Biochemist: The target is the RsbT co-antagonist protein RsbRD N-terminal domain-containing protein, from the Bacteroidota/Chlorobiota group.

Target sequence: MLYQKYIRLVEDHAEQLTKKWSHEVRNNPSTPGYKNIPEKQLNERVYDVFKRLGDYLLQDDPDFRKTAEHFIKLGRERAVEGMKVSEVIYALILERVVIWNFIVEEGIISSTLDLHEALGFYMKINNFFDKAEYFIAKGFESVHLSDIEISGESDVVNKSVDAVMRWFMKKNDYNI

Starting minibinder sequence: MTKKQKLELLEFLMSFLESFGDDDDDIKDAKKILKKYEKKVKNGDVIDEKEYDEDIMSIADFIFRKDSQ

This is the structural model for those sequences.
């Protein structure tokens, strides 16, 4: 199933999607901690995910280590900044929502074959963001659990990847 | 669309409809249509492809409008 046109559409409109997401998180009552973050800082946080979406979705990452390293580090950084894990996860959910709403609003889903391809894309981004949300939470926990684990990022990554790999071996594996 | 593709699409749209809850007549009607096509596809029955396309796209439009609210 080919969903390259949806990836390209998102990447080509990354600036627009970034502004939409930044506006949403600054005004969403479920993300109050984002209200006072400068728009430029918010834009810098999310632009890369939209602009390089294909890199994230199609990369050769069979044990999800690259994804784990990225989002665990991000989670540790947000925790150090004093952000609430629930708000950071909600903001990450909004990234997926912004992508999907944009795809639907663009009106390029005009046949059942287009629809099937778009839903394949939807499943792929949901799978990616589900893992990202889990890894963000593990990053938060790694900061709040112990100073003893200051050098423990590799251990957190290893354990988190192991947990996701058990998830992968079940019938509802999002990557198959 | 292949048999596999049709079944995947029908299953996914059903999941969307189930996420909205019950009791709405429009949702019930859409589920009924999806179940009709699922049965026909599984049985290998002849399907009017134009009617299938129109029915499925109408349900998708309904789902997308409701989900965006």
């Amino acid at each position: 199933m080919l969903y390259q046109k949806y990836i390209r559409l998102v990447e080509d409109h990354a600036e627009q999607l970034t502004k939409k997401w930044s506006h949403e998180v600054r005004n969403n009552p479920s993300t109050p901690g984002y209200k006072n973050i400068p728009e430029k800082q918010l834009n810098e946080r999310v632009y890369d995910v939209f602009k390089r979406l294909g890199d994230y979705l199609l990369q050769d990452d069979p044990d999800f280590r690259k994804t784990a390293e990225h989002f665990i580090k991000l989670g540790r950084e947000r925790a150090v900044e004093g952000m609430k894990v629930s708000e950071v996860i909600y903001a990450l959910i909004l990234e997926r929502v912004v992508i999907w709403n944009f795809i639907v609003e663009e009106g390029i889903i005009s046949s059942t074959l287009d629809l099937h391809e778009a839903l394949g894309f939807y499943m792929k981004i949901n799978n990616f963001f589900d893992k990202a949300e889990y890894f963000i939470a593990k990053g938060f926990e790694s900061v709040h659990l112990s100073d003893i684990e200051i050098s423990g990022e590799s251990d957190v990554v290893n354990k988190s990847v192991d947990a996701v790999m058990r998830w992968f071996m079940k019938k509802n594996d999002y990557n198959i | 669309m292949t048999k596999k593709q049709k079944l995947e699409l029908l299953e996914f749209l059903m999941s969307f409809l189930e996420s909205f809850g019950d009791d709405d007549d429009d949702i019930k009607d859409a589920k009924k249509i999806l179940k009709k096509y699922e049965k026909k596809v599984k049985n290998g029955d002849v399907i009017d492809e134009k009617e299938y396309d129109e029915d499925i796209m109408s349900i998708a439009d309904f789902i997308f409008r409701k989900d965006s609210q």

Structural biologist: All the structures and binding outcomes we discuss are computed, and none is measured.

Biochemist: What does F64I do to the starting design?

Structural biologist: It underperforms in silico. Phe64, in the binder's third helix, rests against the target's Trp100, Val104 and Leu115, whereas isoleucine keeps only Val104. Both side chains are hydrophobic, so the loss probably comes from shape and reach. The starting design remains the current lead.

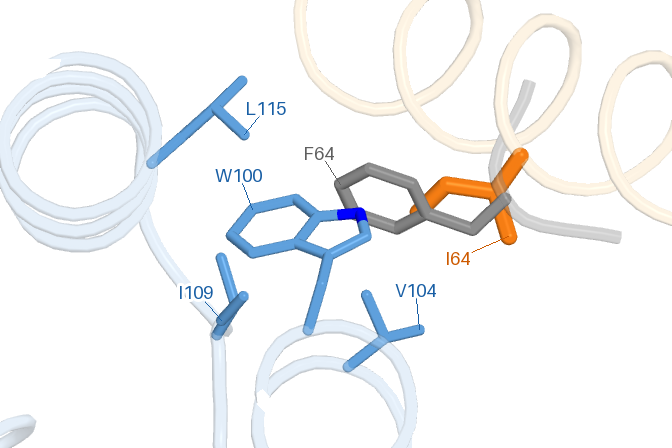
F64I beside target Trp100, Val104, Ile109 and Leu115, with the old side chain gray, the new one orange and the target's residues blue. Dashes in these pictures mark polar contacts in a single prediction; some don't hold up in repeat predictions, and the text doesn't count them.

Biochemist: And L9I, in the binder's first helix?

Structural biologist: That is predicted to be tolerated, with no real change in rank. Leu9 touches the target's Thr112, Leu115 and His116, and isoleucine gives up Leu115. Elsewhere, binder Phe64 gains target Ile109, while binder Tyr52 loses target Thr112. These shifts may roughly cancel, and the edit is not carried forward.

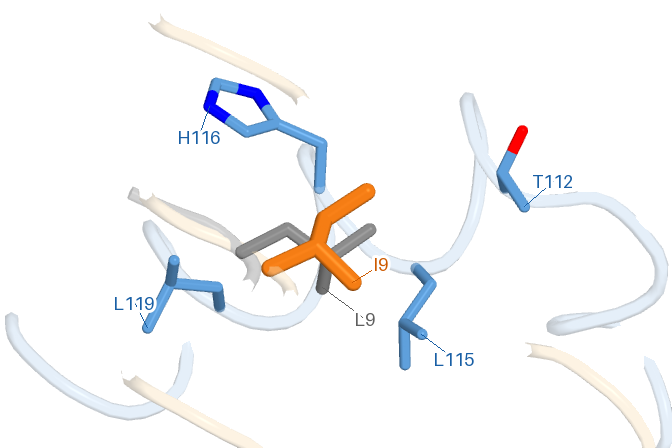
L9I with target Thr112, Leu115, His116 and Leu119.

Biochemist: How does I56F fare?

Structural biologist: It ranks far lower. Ile56, in the binder's third helix, sits against the target's Thr112. With phenylalanine there, the complex has no reliable predicted arrangement, so I cannot describe new contacts. The ring may be too bulky for that spot, and isoleucine stays.

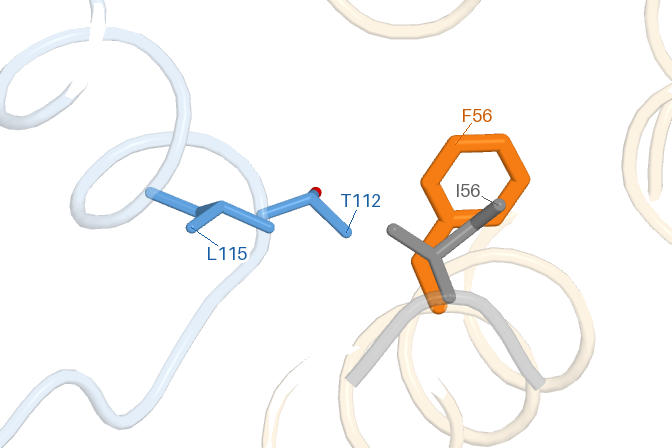
I56F with target Thr112 and Leu115.

Biochemist: What about L9I together with M57F?

Structural biologist: The pair is predicted to be very damaging and is dropped. Met57, in the binder's third helix, lies along the target's loop residues Ile109, Ser110 and Ser111 and reaches Thr112 and Leu115. The variant cannot be placed on the target with any certainty. Since L9I alone is tolerated, suspicion falls on M57F, although it is not tested separately. A rigid ring may be unable to follow a surface that flexible methionine fits.

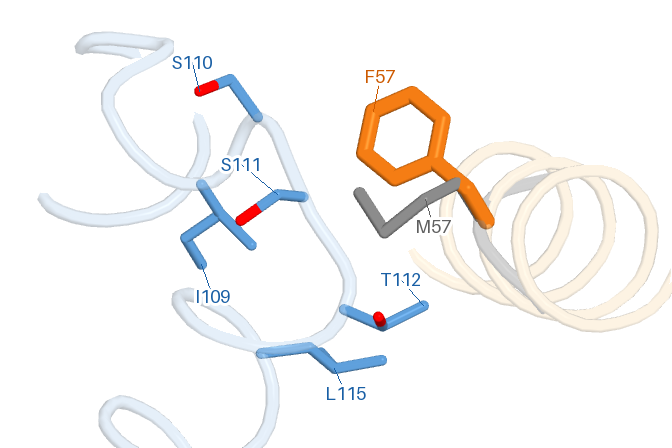
The M57F edit with target Ile109, Ser110, Ser111, Thr112 and Leu115.

Biochemist: Suppose M1P is combined with L9Y.

Structural biologist: That variant underperforms badly in silico. In the current lead, the binder's N-terminal Met1 touches target Thr112, Leu113 and His116, and binder Leu9 shares Thr112 and His116. After the edits, no dependable binding geometry emerges. Proline may lack methionine's reach, and tyrosine may crowd the target's helix, but their effects cannot be separated. Neither is kept.

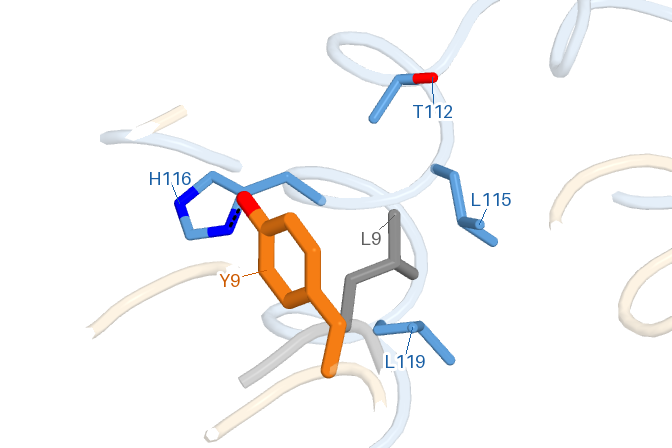
The L9Y edit with target Thr112, Leu115, His116 and Leu119.

Biochemist: What happens with E8I and F64Y?

Structural biologist: Together they rank much lower, so the current lead stands. Glu8, in the binder's first helix, hydrogen-bonds to the target's His116, which an isoleucine side chain cannot do. Tyrosine at binder position 64 adds a hydroxyl to a ring that faces largely nonpolar neighbors. Either could matter, but the predicted complex is too uncertain to show what happens.

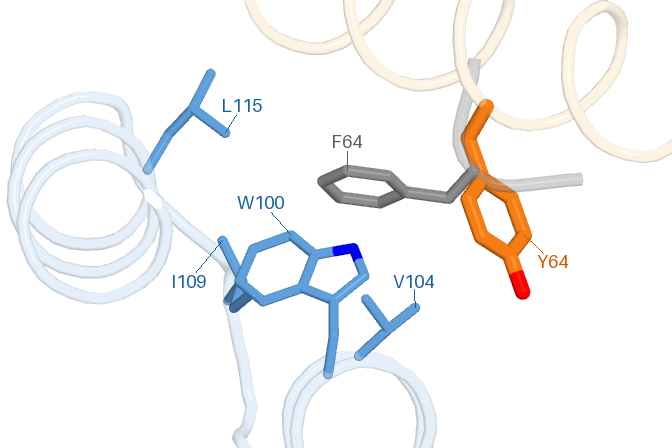
The F64Y edit with target Trp100, Val104, Ile109 and Leu115.

Biochemist: And L9R with F12V?

Structural biologist: The prediction is that they are severely damaging. Binder Leu9 and Phe12 lie about a turn apart on the first helix, with Phe12 covering the target's Leu119, Tyr122 and Met123. Arginine brings a charge near target Leu115, and valine offers much less surface than phenylalanine. Both could undermine hydrophobic packing, but the variant finds no convincing placement and the blame cannot be divided. Both are discarded.

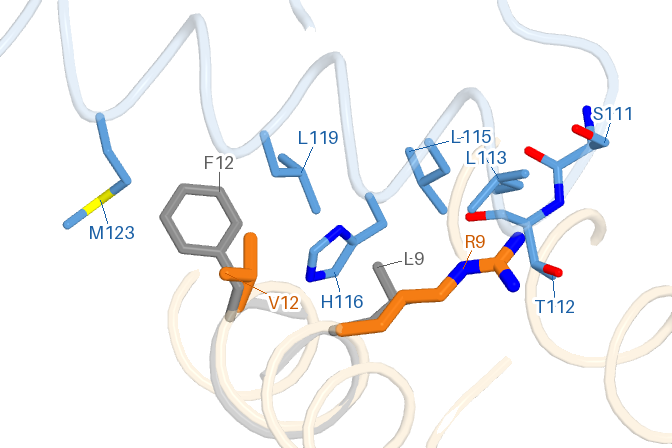
L9R and F12V, laid onto the earlier design's pose, with target Ser111, Thr112, Leu113, Leu115, His116, Leu119 and Met123.

Biochemist: What does D53L do?

Structural biologist: It underperforms by a wide margin in silico and is left behind. Asp53, in the binder's third helix, both touches and hydrogen-bonds to the target's Thr112. Leucine is similar in size but has no side-chain acceptor, and with it the docking becomes unreliable. I infer that this site needs a polar partner for the threonine.

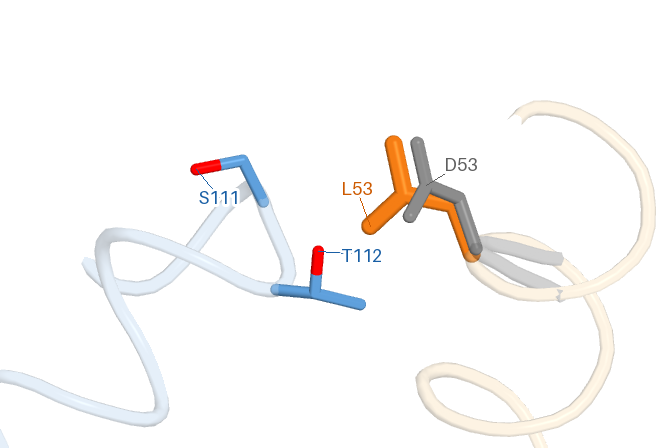
D53L, laid onto the earlier design's pose, with target Ser111 and Thr112.

Biochemist: How about M1G?

Structural biologist: It ranks lower. Methionine's contacts with target Thr112, Leu113 and His116 disappear, and glycine makes no lasting contact in their place. Even at the binder's tip, a side chain appears to contribute by covering the start of that target helix. Met1 stays.

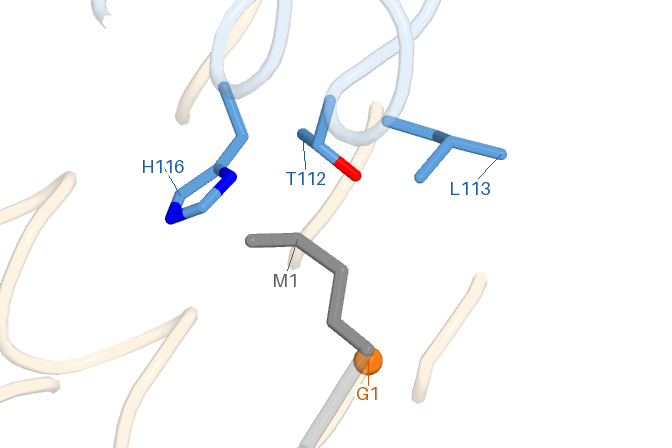
M1G with target Thr112, Leu113 and His116.

Biochemist: What comes of F12W?

Structural biologist: It outperforms the current lead in silico. Tryptophan keeps the target's Leu119 and Met123, lets go of Tyr122, and adds His116 and Gly120. Glycine has no side chain, so it plausibly leaves a hollow in the target's helix that the broader indole can occupy. Binder Leu13 also gains target Leu119, while binder Leu9 loses target Thr112. This variant becomes the current lead.

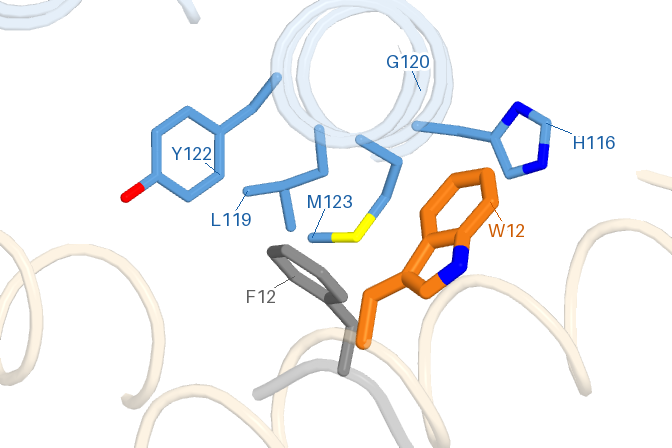
F12W with target His116, Leu119, Gly120, Tyr122 and Met123.

Biochemist: With Trp12 in place, what does M57N do?

Structural biologist: It ranks far below the current lead. Asparagine loses the target's Ile109 and only grazes Ser110, Ser111, Thr112 and Leu115, and binder Phe64 loses target Val104 as well. A short, polar amide seems a poor substitute for methionine's long nonpolar chain, even beside serines. Along with the variant containing M57F, this suggests that the site needs both reach and flexibility, so Met57 is retained.

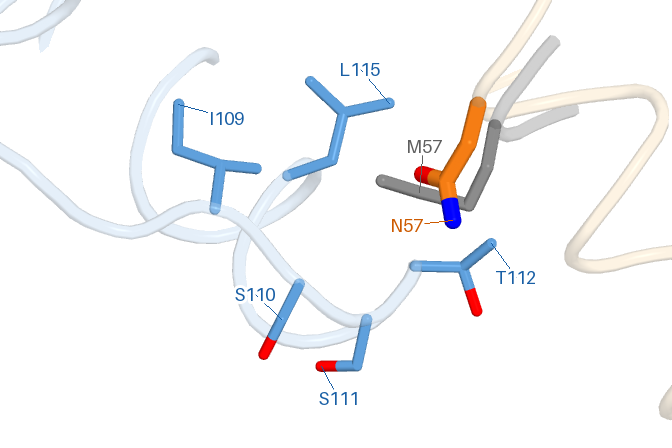
M57N with target Ile109, Ser110, Ser111, Thr112 and Leu115.

Biochemist: And F16Y together with D53E?

Structural biologist: That pair is predicted to be advantageous. Phe16, in the binder's first helix, touches the target's Leu119 and Tyr122. Tyrosine keeps both, and also contacts and hydrogen-bonds to target Trp100. Binder Glu53 preserves aspartate's contact and hydrogen bond with target Thr112 and adds a bond to that residue's backbone, perhaps through its extra length. Binder Leu9 regains Thr112 too. Each edit adds a polar interaction while preserving the packing, but neither can be credited individually. Both join Trp12 in the current lead.

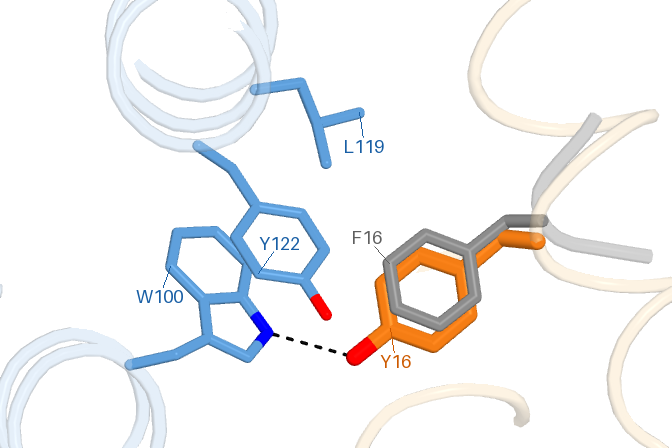
The F16Y edit with target Trp100, Leu119 and Tyr122.

Biochemist: What does F64Y do by itself on this design?

Structural biologist: It underperforms in silico. Here binder Phe64 touches the target's Trp100, Val104, Ile109 and Leu115, while tyrosine holds only Val104, as isoleucine does. The hydroxyl may be hard to accommodate in this nonpolar patch and so displace the ring. Neither hydrophobicity nor aromaticity alone seems enough, and the current lead keeps phenylalanine.

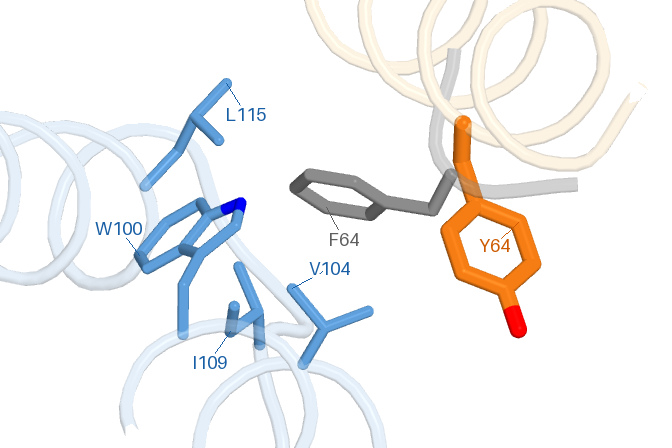
F64Y with target Trp100, Val104, Ile109 and Leu115.

Biochemist: How do E8M and D67N fare together?

Structural biologist: They rank lower and are not adopted. Binder Glu8's hydrogen bond to target His116 is lost, and methionine merely brushes the target's His116 and Tyr174. Near the end of the binder's third helix, Asp67 has only a glancing contact with target Trp100, which asparagine trades for an equally faint one with target Asn101. The lost hydrogen bond is the more obvious explanation and fits the variant containing E8I, but position 8 is never edited alone.

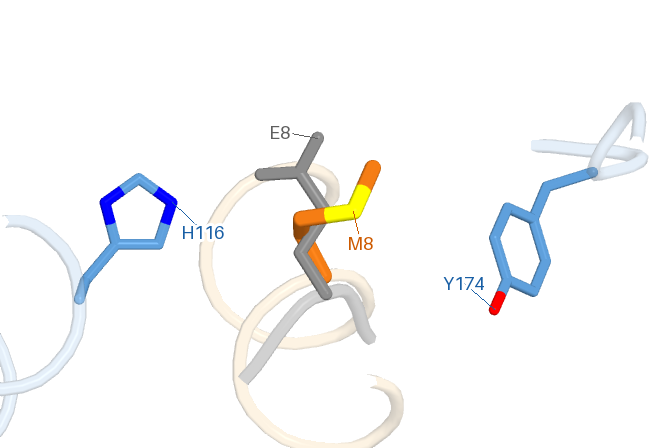
The E8M edit with target His116 and Tyr174.

Biochemist: And L13P?

Structural biologist: It is predicted to be highly damaging. Leu13, in the binder's first helix, nestles against the target's Leu115 and Leu119, and with proline there is no trustworthy model of the complex. Proline lacks both leucine's reach and the backbone NH that a helix uses for hydrogen bonding, so it may distort the helix that also carries Trp12 and Tyr16. Leucine stays.

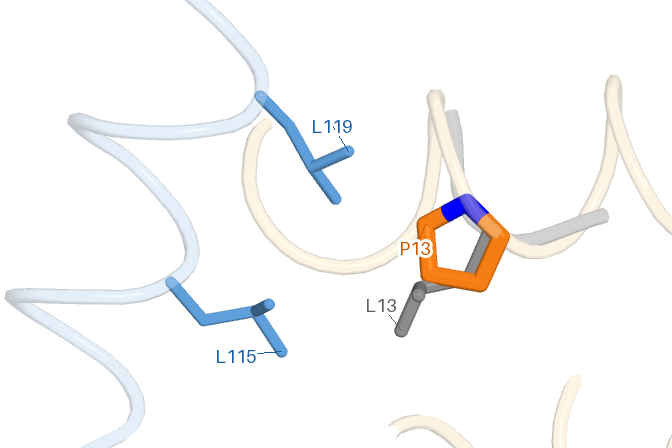
L13P, laid onto the earlier design's pose, with target Leu115 and Leu119.

Biochemist: Which design comes out best overall?

Structural biologist: The one carrying F12W, F16Y and D53E. It ranks far higher than the starting design, and its interface is predicted with confidence.

Final sequence: MTKKQKLELLEWLMSYLESFGDDDDDIKDAKKILKKYEKKVKNGDVIDEKEYEEDIMSIADFIFRKDSQ

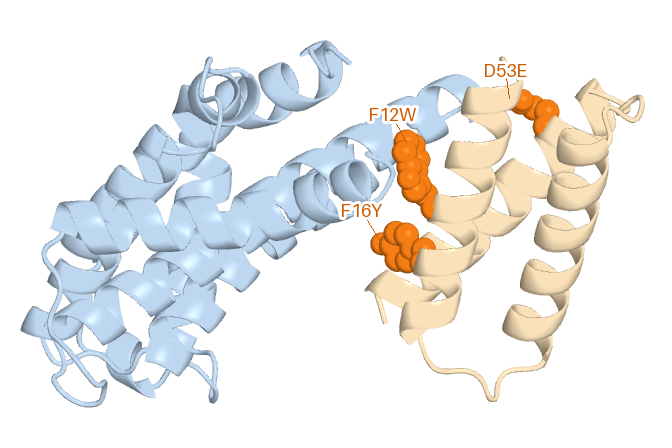
The whole final complex, with the target pale blue, the binder pale orange and the side chains that differ from the start as orange spheres.

Biochemist: So what does this target want from a binder?

Structural biologist: The predictions favor well-fitted hydrophobic side chains around the target's helix from Thr112 to Met123. On the binder's first helix, that means leucine or isoleucine at 9, tryptophan at 12 over target Gly120, and leucine at 13, with Met1 just ahead of the helix. On the third, they favor compact isoleucine at 56, flexible methionine at 57 along the target's loop, and phenylalanine at 64 against its nonpolar patch.

They also favor polar groups that have a partner: binder Glu8 for target His116, binder Tyr16 for target Trp100, and a binder carboxylate at 53 for target Thr112. The evidence for Glu8, for Tyr16 and for glutamate over aspartate comes only from paired edits.

On the binder, the predictions argue against stripping the side chain from position 1, proline at 13, leucine at 53, a bulky ring at 56 or probably 57, a short polar residue at 57, and isoleucine or tyrosine at 64.